Side-chain replacements in a minibinder against an actinomycete phosphopantetheine-binding protein

The binder covers a largely helical surface of a phosphopantetheine-binding protein from Actinomycetes, where a hydrophobic patch is bordered by acidic side chains and an arginine. The binder is a 90-residue miniprotein that meets this surface with its first and third helices. Every structure and every effect on binding described here is a computational prediction, not a measurement.

Target sequence: MSVSTDELITEITGIVAEELGVSTEAVSPDADLRAVEGADSVKVLRVIARIERAHDVELEDEEVFGASTVREVAEVLQRALAETAAV

Starting binder sequence: SDVRTLIAFLLLVKKQEVRREITRLKDEGVPAEVLEKKVRESVEQIKKEMKEEIESQGIEDEKLKEPALNFVKRDAEFFEESMLRLVRSN

Co-folded model of the target and the binder:
């Protein structure tokens, strides 16, 4: 079994909080990442790059553009991890 | 990827230009109502220019084009809210 979505949400929340300089409590998994204090598109994309490095995956641009919440990013990541494991 | 990097960079530059101009006008004492109108107009211009740029890059794949345009629209909407808050504060 792959890593659970909840585990990925926890990890991604921590990365977002660190990148934006806020507490993890300020990052709701279901709220738009841009609503977080200090957020902008460059920082959101830096979060994605950190995730890609941490998991040695390359997320598809169309999925990255379509993911606006931590939960959605976690789902994109989970799919990418499942595809990598099938090799 | 190159596409996400280009879009993020262009948005950053365009937003910084608007923020700088609005701040200058506010410091000069321009009334908040005028600044609000200027913010809304500037954000619409950002959206227009970003759409033109996305289309000029030859992004014809609807699987990428549609999400990219939606990403820009949402980013611009959050920027607009931020700027409106700025112009309404003292």
């Amino acid at each position: 079994m792959s890593v659970s979505t909840d585990e990925l949400i926890t990890e991604i929340t921590g990365i977002v909080a660190e990148e934006l300089g806020v507490s993890t409590e300020a990052v709701s998994p279901d709220a738009d990442l841009r609503a977080v204090e200090g957020a902008d598109s460059v920082k959101v994309l830096r979060v994605i790059a950190r995730i890609e490095r941490a998991h040695d995956v390359e997320l598809e641009d169309e999925e990255v553009f379509g993911a606006s919440t931590v939960r959605e990013v976690a789902e994109v990541l989970q799919r990418a991890l499942a595809e990598t494991a099938a090799v | 990827s190159d596409v996400r990097t280009l879009i993020a960079f262009l948005l950053l530059v365009k937003k910084q230009e608007v923020r700088r101009e609005i701040t200058r006008l506010k410091d000069e004492g321009v009334p908040a109502e005028v600044l609000e109108k200027k913010v809304r107009e500037s954000v619409e211009q950002i959206k227009k220019e970003m759409k033109e740029e996305i289309e000029s890059q030859g992004i014809e794949d609807e699987k990428l084009k549609e999400p990219a345009l939606n990403f820009v629209k949402r980013d611009a909407e959050f920027f607009e809210e931020s700027m409106l808050r700025l112009v309404r504060s003292n």

In each round, a script makes one or more replacements in the incumbent, the best design so far, and the variant is compared with it. All replacements are in the binder.

Round 1 makes L12Y in helix 1, where the leucine rests against target V42. Predicted binding with L12Y holds about level, and the starting design remains the incumbent. The tyrosine only grazes V42, which suggests that the larger ring adds little useful packing in this setting.

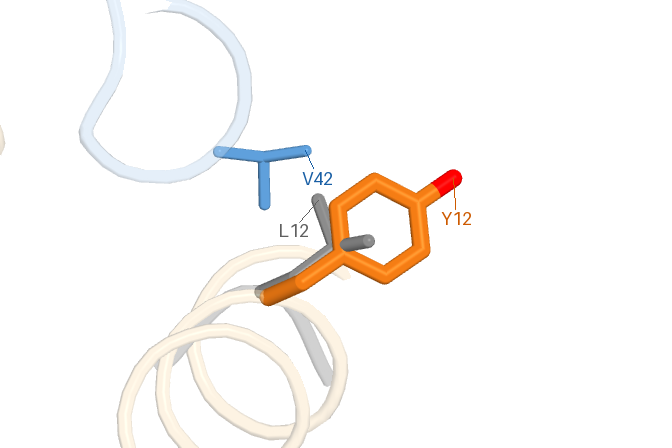
L12Y beside target V42, with the old side chain in gray, the new one in orange and the target in blue. The close-ups each come from a single predicted structure, whose polar contacts are dashed; the discussion ignores those that don't recur across predictions.

Round 2 makes I7R, replacing a helix 1 isoleucine that lies against target F65. Predicted affinity turns out far lower, and the replacement is dropped. The variant cannot be placed reliably on the target, so its contacts are unknown. A charged side chain is probably a poor substitute for a compact hydrophobic one beside this ring.

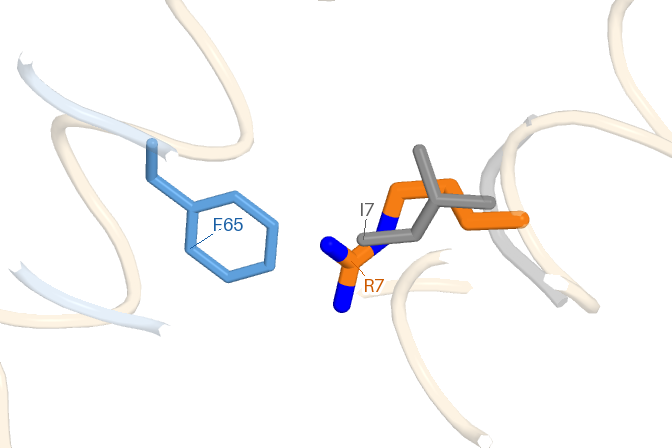
I7R with target F65.

Round 3 combines R4K, F71Y and R74K. In helix 1, R4 touches target L45, V64 and F65, forms salt bridges with target E52 and D61, and hydrogen-bonds to the backbone of target L59. In helix 3, F71 contacts target S41 and F65, and R74 pairs with target D32. The combination greatly weakens computed affinity and is discarded. No dependable bound structure emerges. Lysine keeps the charge of arginine but lacks its broad hydrogen-bonding group, which may matter, although the loss cannot be assigned to any one replacement.

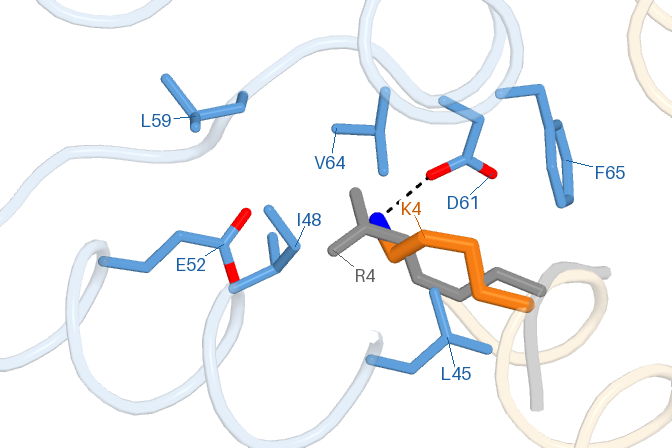
R4K among target L45, E52, L59, D61, V64 and F65.

Round 4 makes R74P alone, at the arginine that forms a salt bridge with target D32. Modelled binding to the target gets worse, and the incumbent stands. The binding geometry is uncertain. Proline removes the charge and tends to disrupt a helix, and either effect could be responsible.

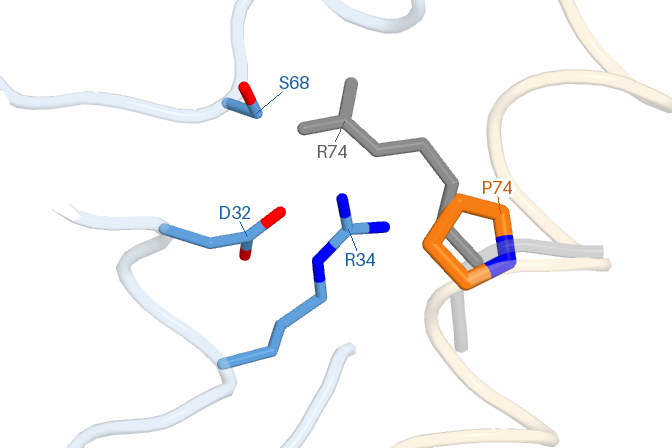
R74P near target D32, R34 and S68.

Round 5 makes F71V, at the ring that contacts target S41 and F65. Following this replacement, the complex shows impaired predicted binding, so F71 stays. The variant has no well-defined position on the target. Valine is shorter and less suited to helices, and plausibly fails to reach the surface that phenylalanine covers.

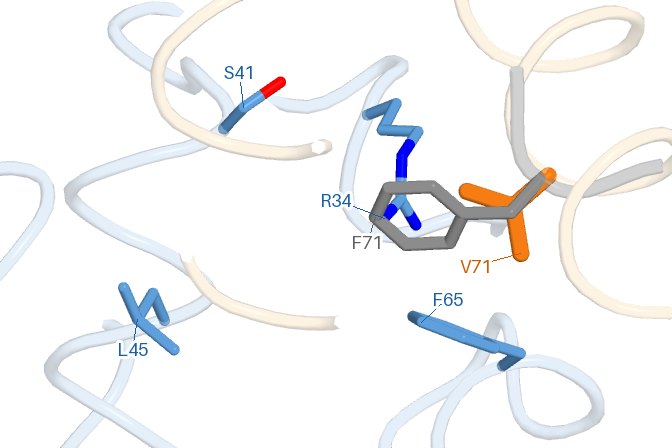
F71V with target R34, S41, L45 and F65.

Round 6 makes F78W in helix 3, where phenylalanine lies across target D32, R34 and A35. Computed affinity goes down, and the incumbent is kept. Tryptophan touches the same residues, and binder R4 adds packing against target D61. These contacts do not explain the decline.

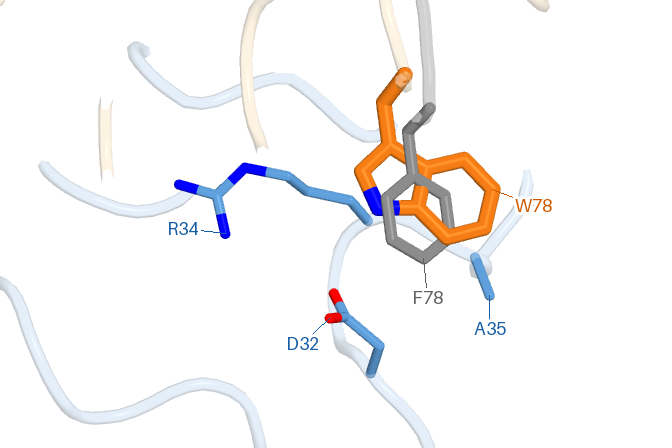
F78W against target D32, R34 and A35.

Round 7 combines R4I, P67K and F78D. R4 links the hydrophobic patch to target E52, L59 and D61, P67 in helix 3 touches target E62, and F78 covers target D32, R34 and A35. Predicted binding worsens sharply, and the set is rejected. No trustworthy complex is obtained. Loss of the R4 salt bridges and repulsion between the new aspartate and target D32 are both possible causes.

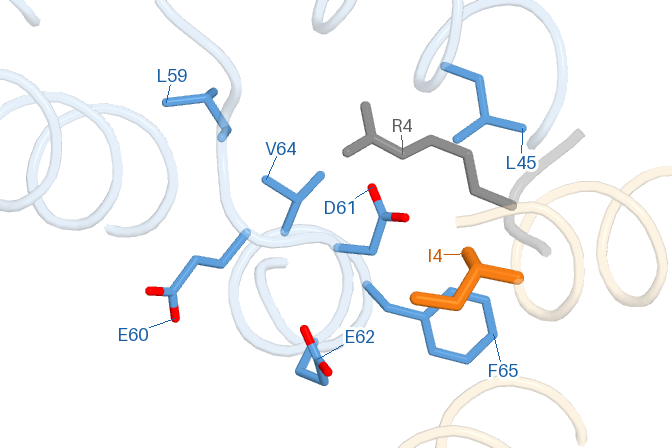
R4I among target L45, L59, D61, V64 and F65.

Round 8 combines A8F, K15E and F78L. In helix 1, A8 sits against target V42 and L45, while K15 only brushes target D40 and S41. F78 contacts target D32, R34 and A35. Predicted affinity turns out higher, and the variant becomes the incumbent.

F8 reaches target S41, V44, L45 and F65 and makes a backbone hydrogen bond to S41. E15 has no persistent partner, L78 keeps target D32 and R34, and L12 now also touches target D40. Binder R4 loses contact with target F65, and binder F71 and D75 lose theirs with target S41. Fuller coverage of the hydrophobic patch by F8 is a likely contributor, but its effect is not separated from the other replacements.

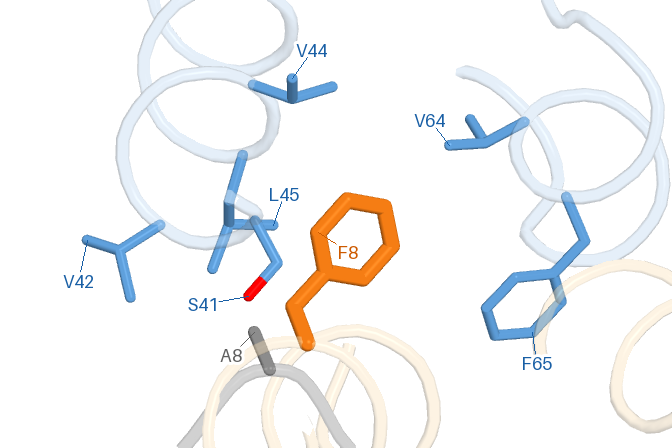
A8F among target S41, V42, V44, L45, V64 and F65.

Round 9 combines R4F, I7M and L64V. R4 engages target L45, E52, L59 and D61, I7 touches target F65, and L64 in helix 3 lies along target D61, E62 and F65. The set severely weakens expected affinity and is not adopted. The bound arrangement is unresolved. Phenylalanine cannot reproduce the polar bonds of arginine, and the other changes may disturb packing around target F65.

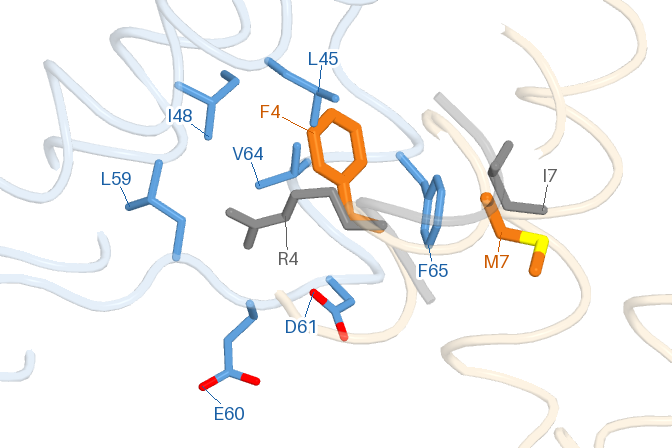
R4F and I7M with target L45, I48, L59, D61, V64 and F65.

Round 10 makes L12Y again, now alongside F8, E15 and L78. Here the leucine touches target D40 and V42 and has a backbone hydrogen bond to target S41. Modelled binding gets better, and Y12 joins the incumbent. Tyrosine lies against target D40 and V42, while F8 gains target V64. Neither binder residue keeps its backbone bond to S41. The contrast with round 1 suggests that the intervening replacements seat the helix so that the ring can pack usefully.

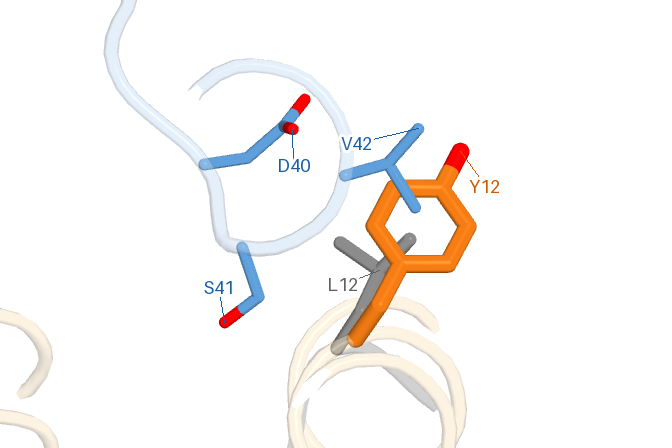
L12Y beside target D40, S41 and V42.

Round 11 combines R74Y and D75W in helix 3. R74 pairs with target D32 and lies against target R34 despite their like charges, while D75 now touches R34 and forms a salt bridge with it. The complex shows heavily impaired binding in the prediction, and the incumbent stands.

Y74 hydrogen-bonds to target D32 and touches target S68, and W75 contacts target R34 and V44. Binder F8 regains its backbone bond to target S41, but F71 loses the packing and backbone hydrogen bond it has with target R34 in the incumbent. The aromatic contacts apparently do not compensate for the lost charge pairs and the looser hold on R34.

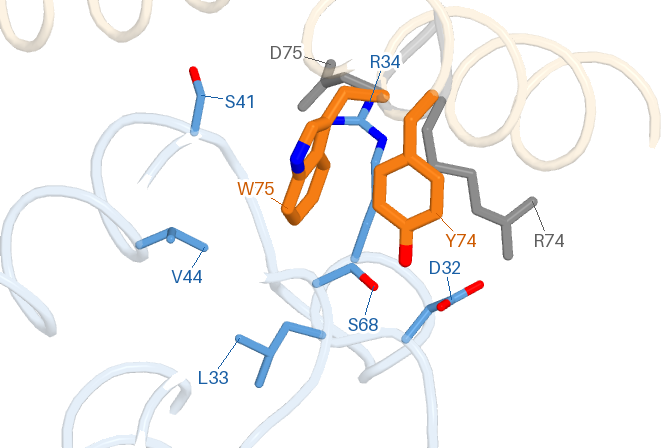
R74Y and D75W with target D32, R34, S41, V44 and S68.

Round 12 makes Q16D, at a helix 1 position with no lasting target contact. Computed affinity is essentially flat, and Q16 is retained. The aspartate also finds no regular partner, consistent with a position outside the interface.

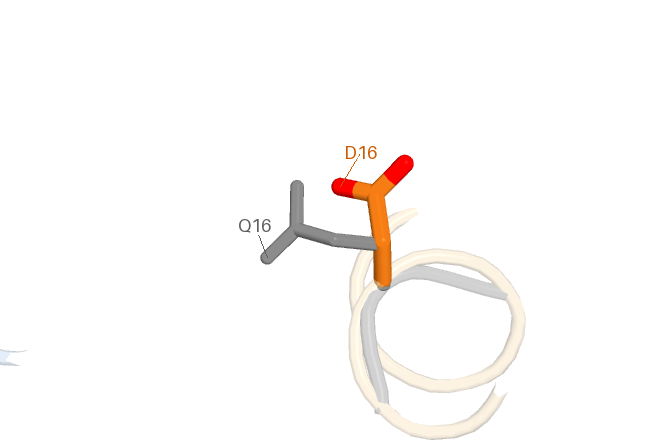
Q16D, with no target residue close enough to be drawn.

Round 13 combines V3L and P67A. V3 in helix 1 touches target F65, and P67 touches target E62. Predicted binding improves, and both replacements are carried forward. The new residues keep the same partners, R4 regains contact with target V64, and the binder's own D61 comes near the like-charged target E62. Leucine may fit F65 more closely, and alanine may steady helix 3, but the contacts reveal little and neither replacement is tested alone.

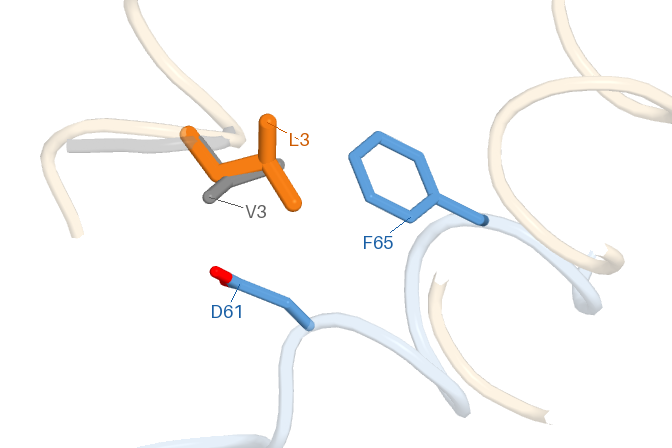
V3L near target D61 and F65.

Round 14 combines S1K and D75S. S1, ahead of helix 1, hydrogen-bonds to target D61, and D75 pairs with target R34. Expected affinity turns out about unchanged, so the incumbent remains. K1 forms a salt bridge with target E52 and a backbone hydrogen bond to target D61, while S75 hydrogen-bonds to target R34. Binder R4 trades target V64 for F65, which A67 also reaches. The changes may each be neutral, or the new salt bridge may offset the lost one.

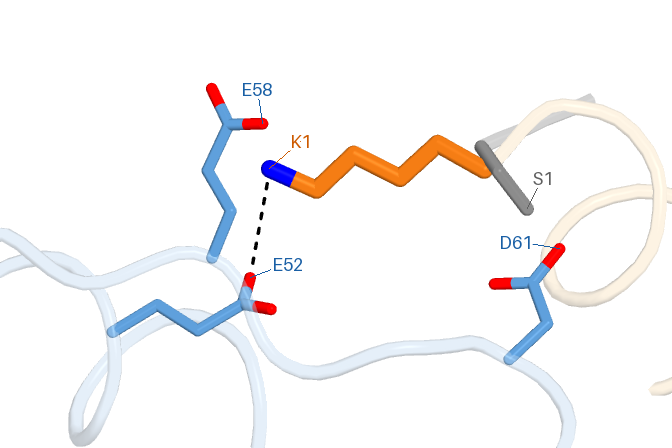
S1K with target E52, E58 and D61.

Round 15 makes D75L alone, at the aspartate paired with target R34. The replacement greatly weakens predicted affinity and is dropped. Leucine still touches R34 but offers it no polar bond, and binder F71 and R74 both lose their hold on that arginine. Together with the serine and tryptophan variants, this suggests that target R34 needs a polar partner at binder position 75 to stay seated against helix 3.

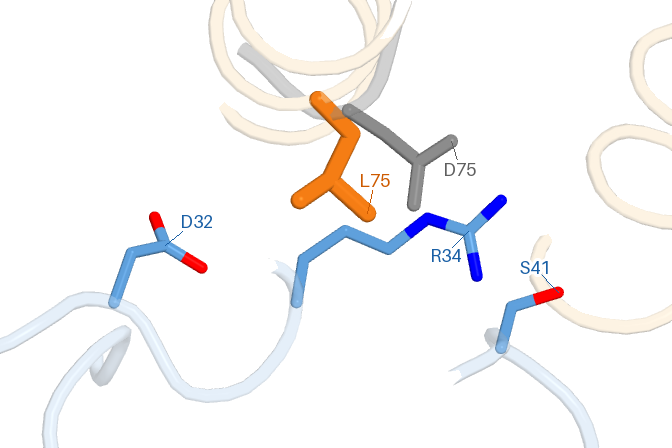
D75L near target D32, R34 and S41.

Round 16 combines R4N and T5K. R4 touches target L45 and V64 and bonds to target E52, L59 and D61, while its neighbour T5 only skims target L45. Modelled binding gets worse, and neither replacement is kept. N4 hydrogen-bonds to target D61 and touches target V64 and F65, and K5 rests on target L45. Binder F8 loses target F65, and A67 shifts from target E62 to F65. The short, neutral asparagine probably cannot make up for the arginine's salt bridges, though T5K may share in the effect.

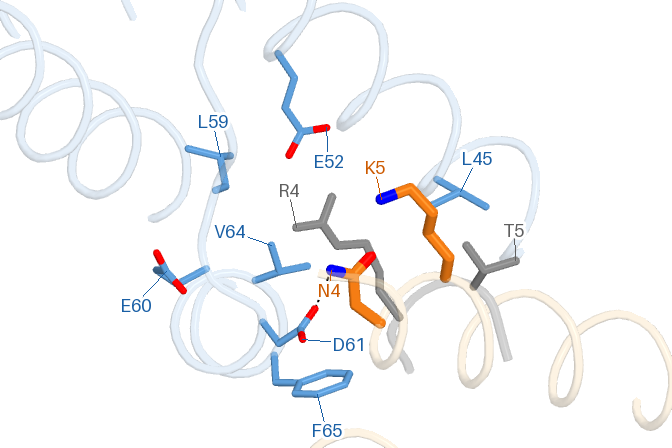
R4N and T5K among target L45, E52, L59, D61, V64 and F65.

Round 17 makes Y12L, returning leucine to the position where tyrosine covers target D40 and V42. The complex shows impaired predicted binding, and Y12 stays. Leucine touches the same residues and recovers the backbone hydrogen bond to target S41, so the contacts alone do not account for the loss. The result agrees with round 10 and may reflect the broader surface of the ring.

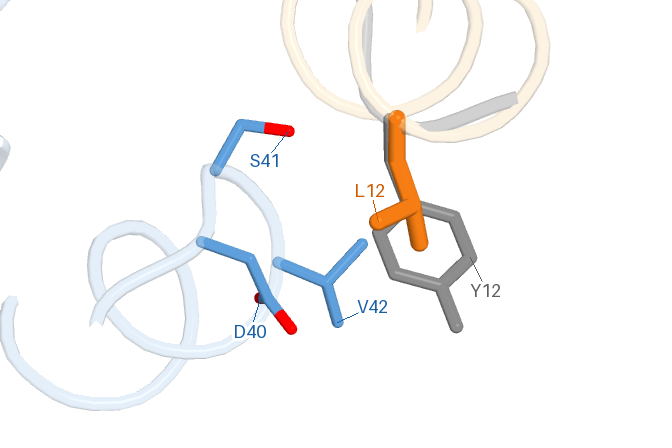
Y12L beside target D40, S41 and V42.

The best design overall is the incumbent from round 13, which carries V3L, A8F, L12Y, K15E, P67A and F78L. Its predicted binding is far better than that of the starting design, and its interface is modelled with confidence.

Final binder sequence: SDLRTLIFFLLYVKEQEVRREITRLKDEGVPAEVLEKKVRESVEQIKKEMKEEIESQGIEDEKLKEAALNFVKRDAELFEESMLRLVRSN

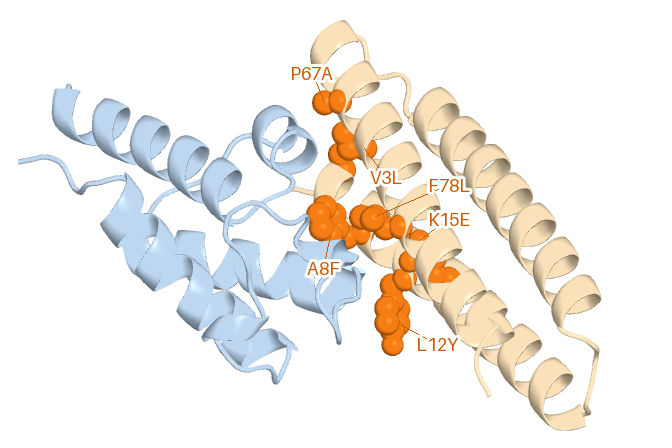
The whole final complex, with the target in pale blue, the binder in pale orange and the side chains that differ from the start as orange spheres.

The predictions favor a binder that surrounds target F65 with hydrophobic side chains, here L3, I7, F8, L64, A68 and F71, with F8 extending over target V44, L45 and V64. Tyrosine at binder position 12 covers target D40 and V42, though its advantage appears only in designs that already carry F8, E15 and L78. Those residues are supported as a group, as are L3 and A67.

Around this core, the predictions favor polar partners for the target's charges: arginine at binder position 4 for target E52 and D61, arginine at 74 for target D32, and aspartate at 75 for target R34. Serine at 75 is tolerated alongside S1K. Every variant lacking R4 has poorer predicted binding, although each also carries other replacements. The single replacements to avoid are arginine at 7, valine at 71, proline at 74, leucine at 75 and tryptophan at 78. Among these, the largest predicted losses come from putting a charge into the hydrophobic core at position 7 and from removing the polar partner of target R34 at position 75.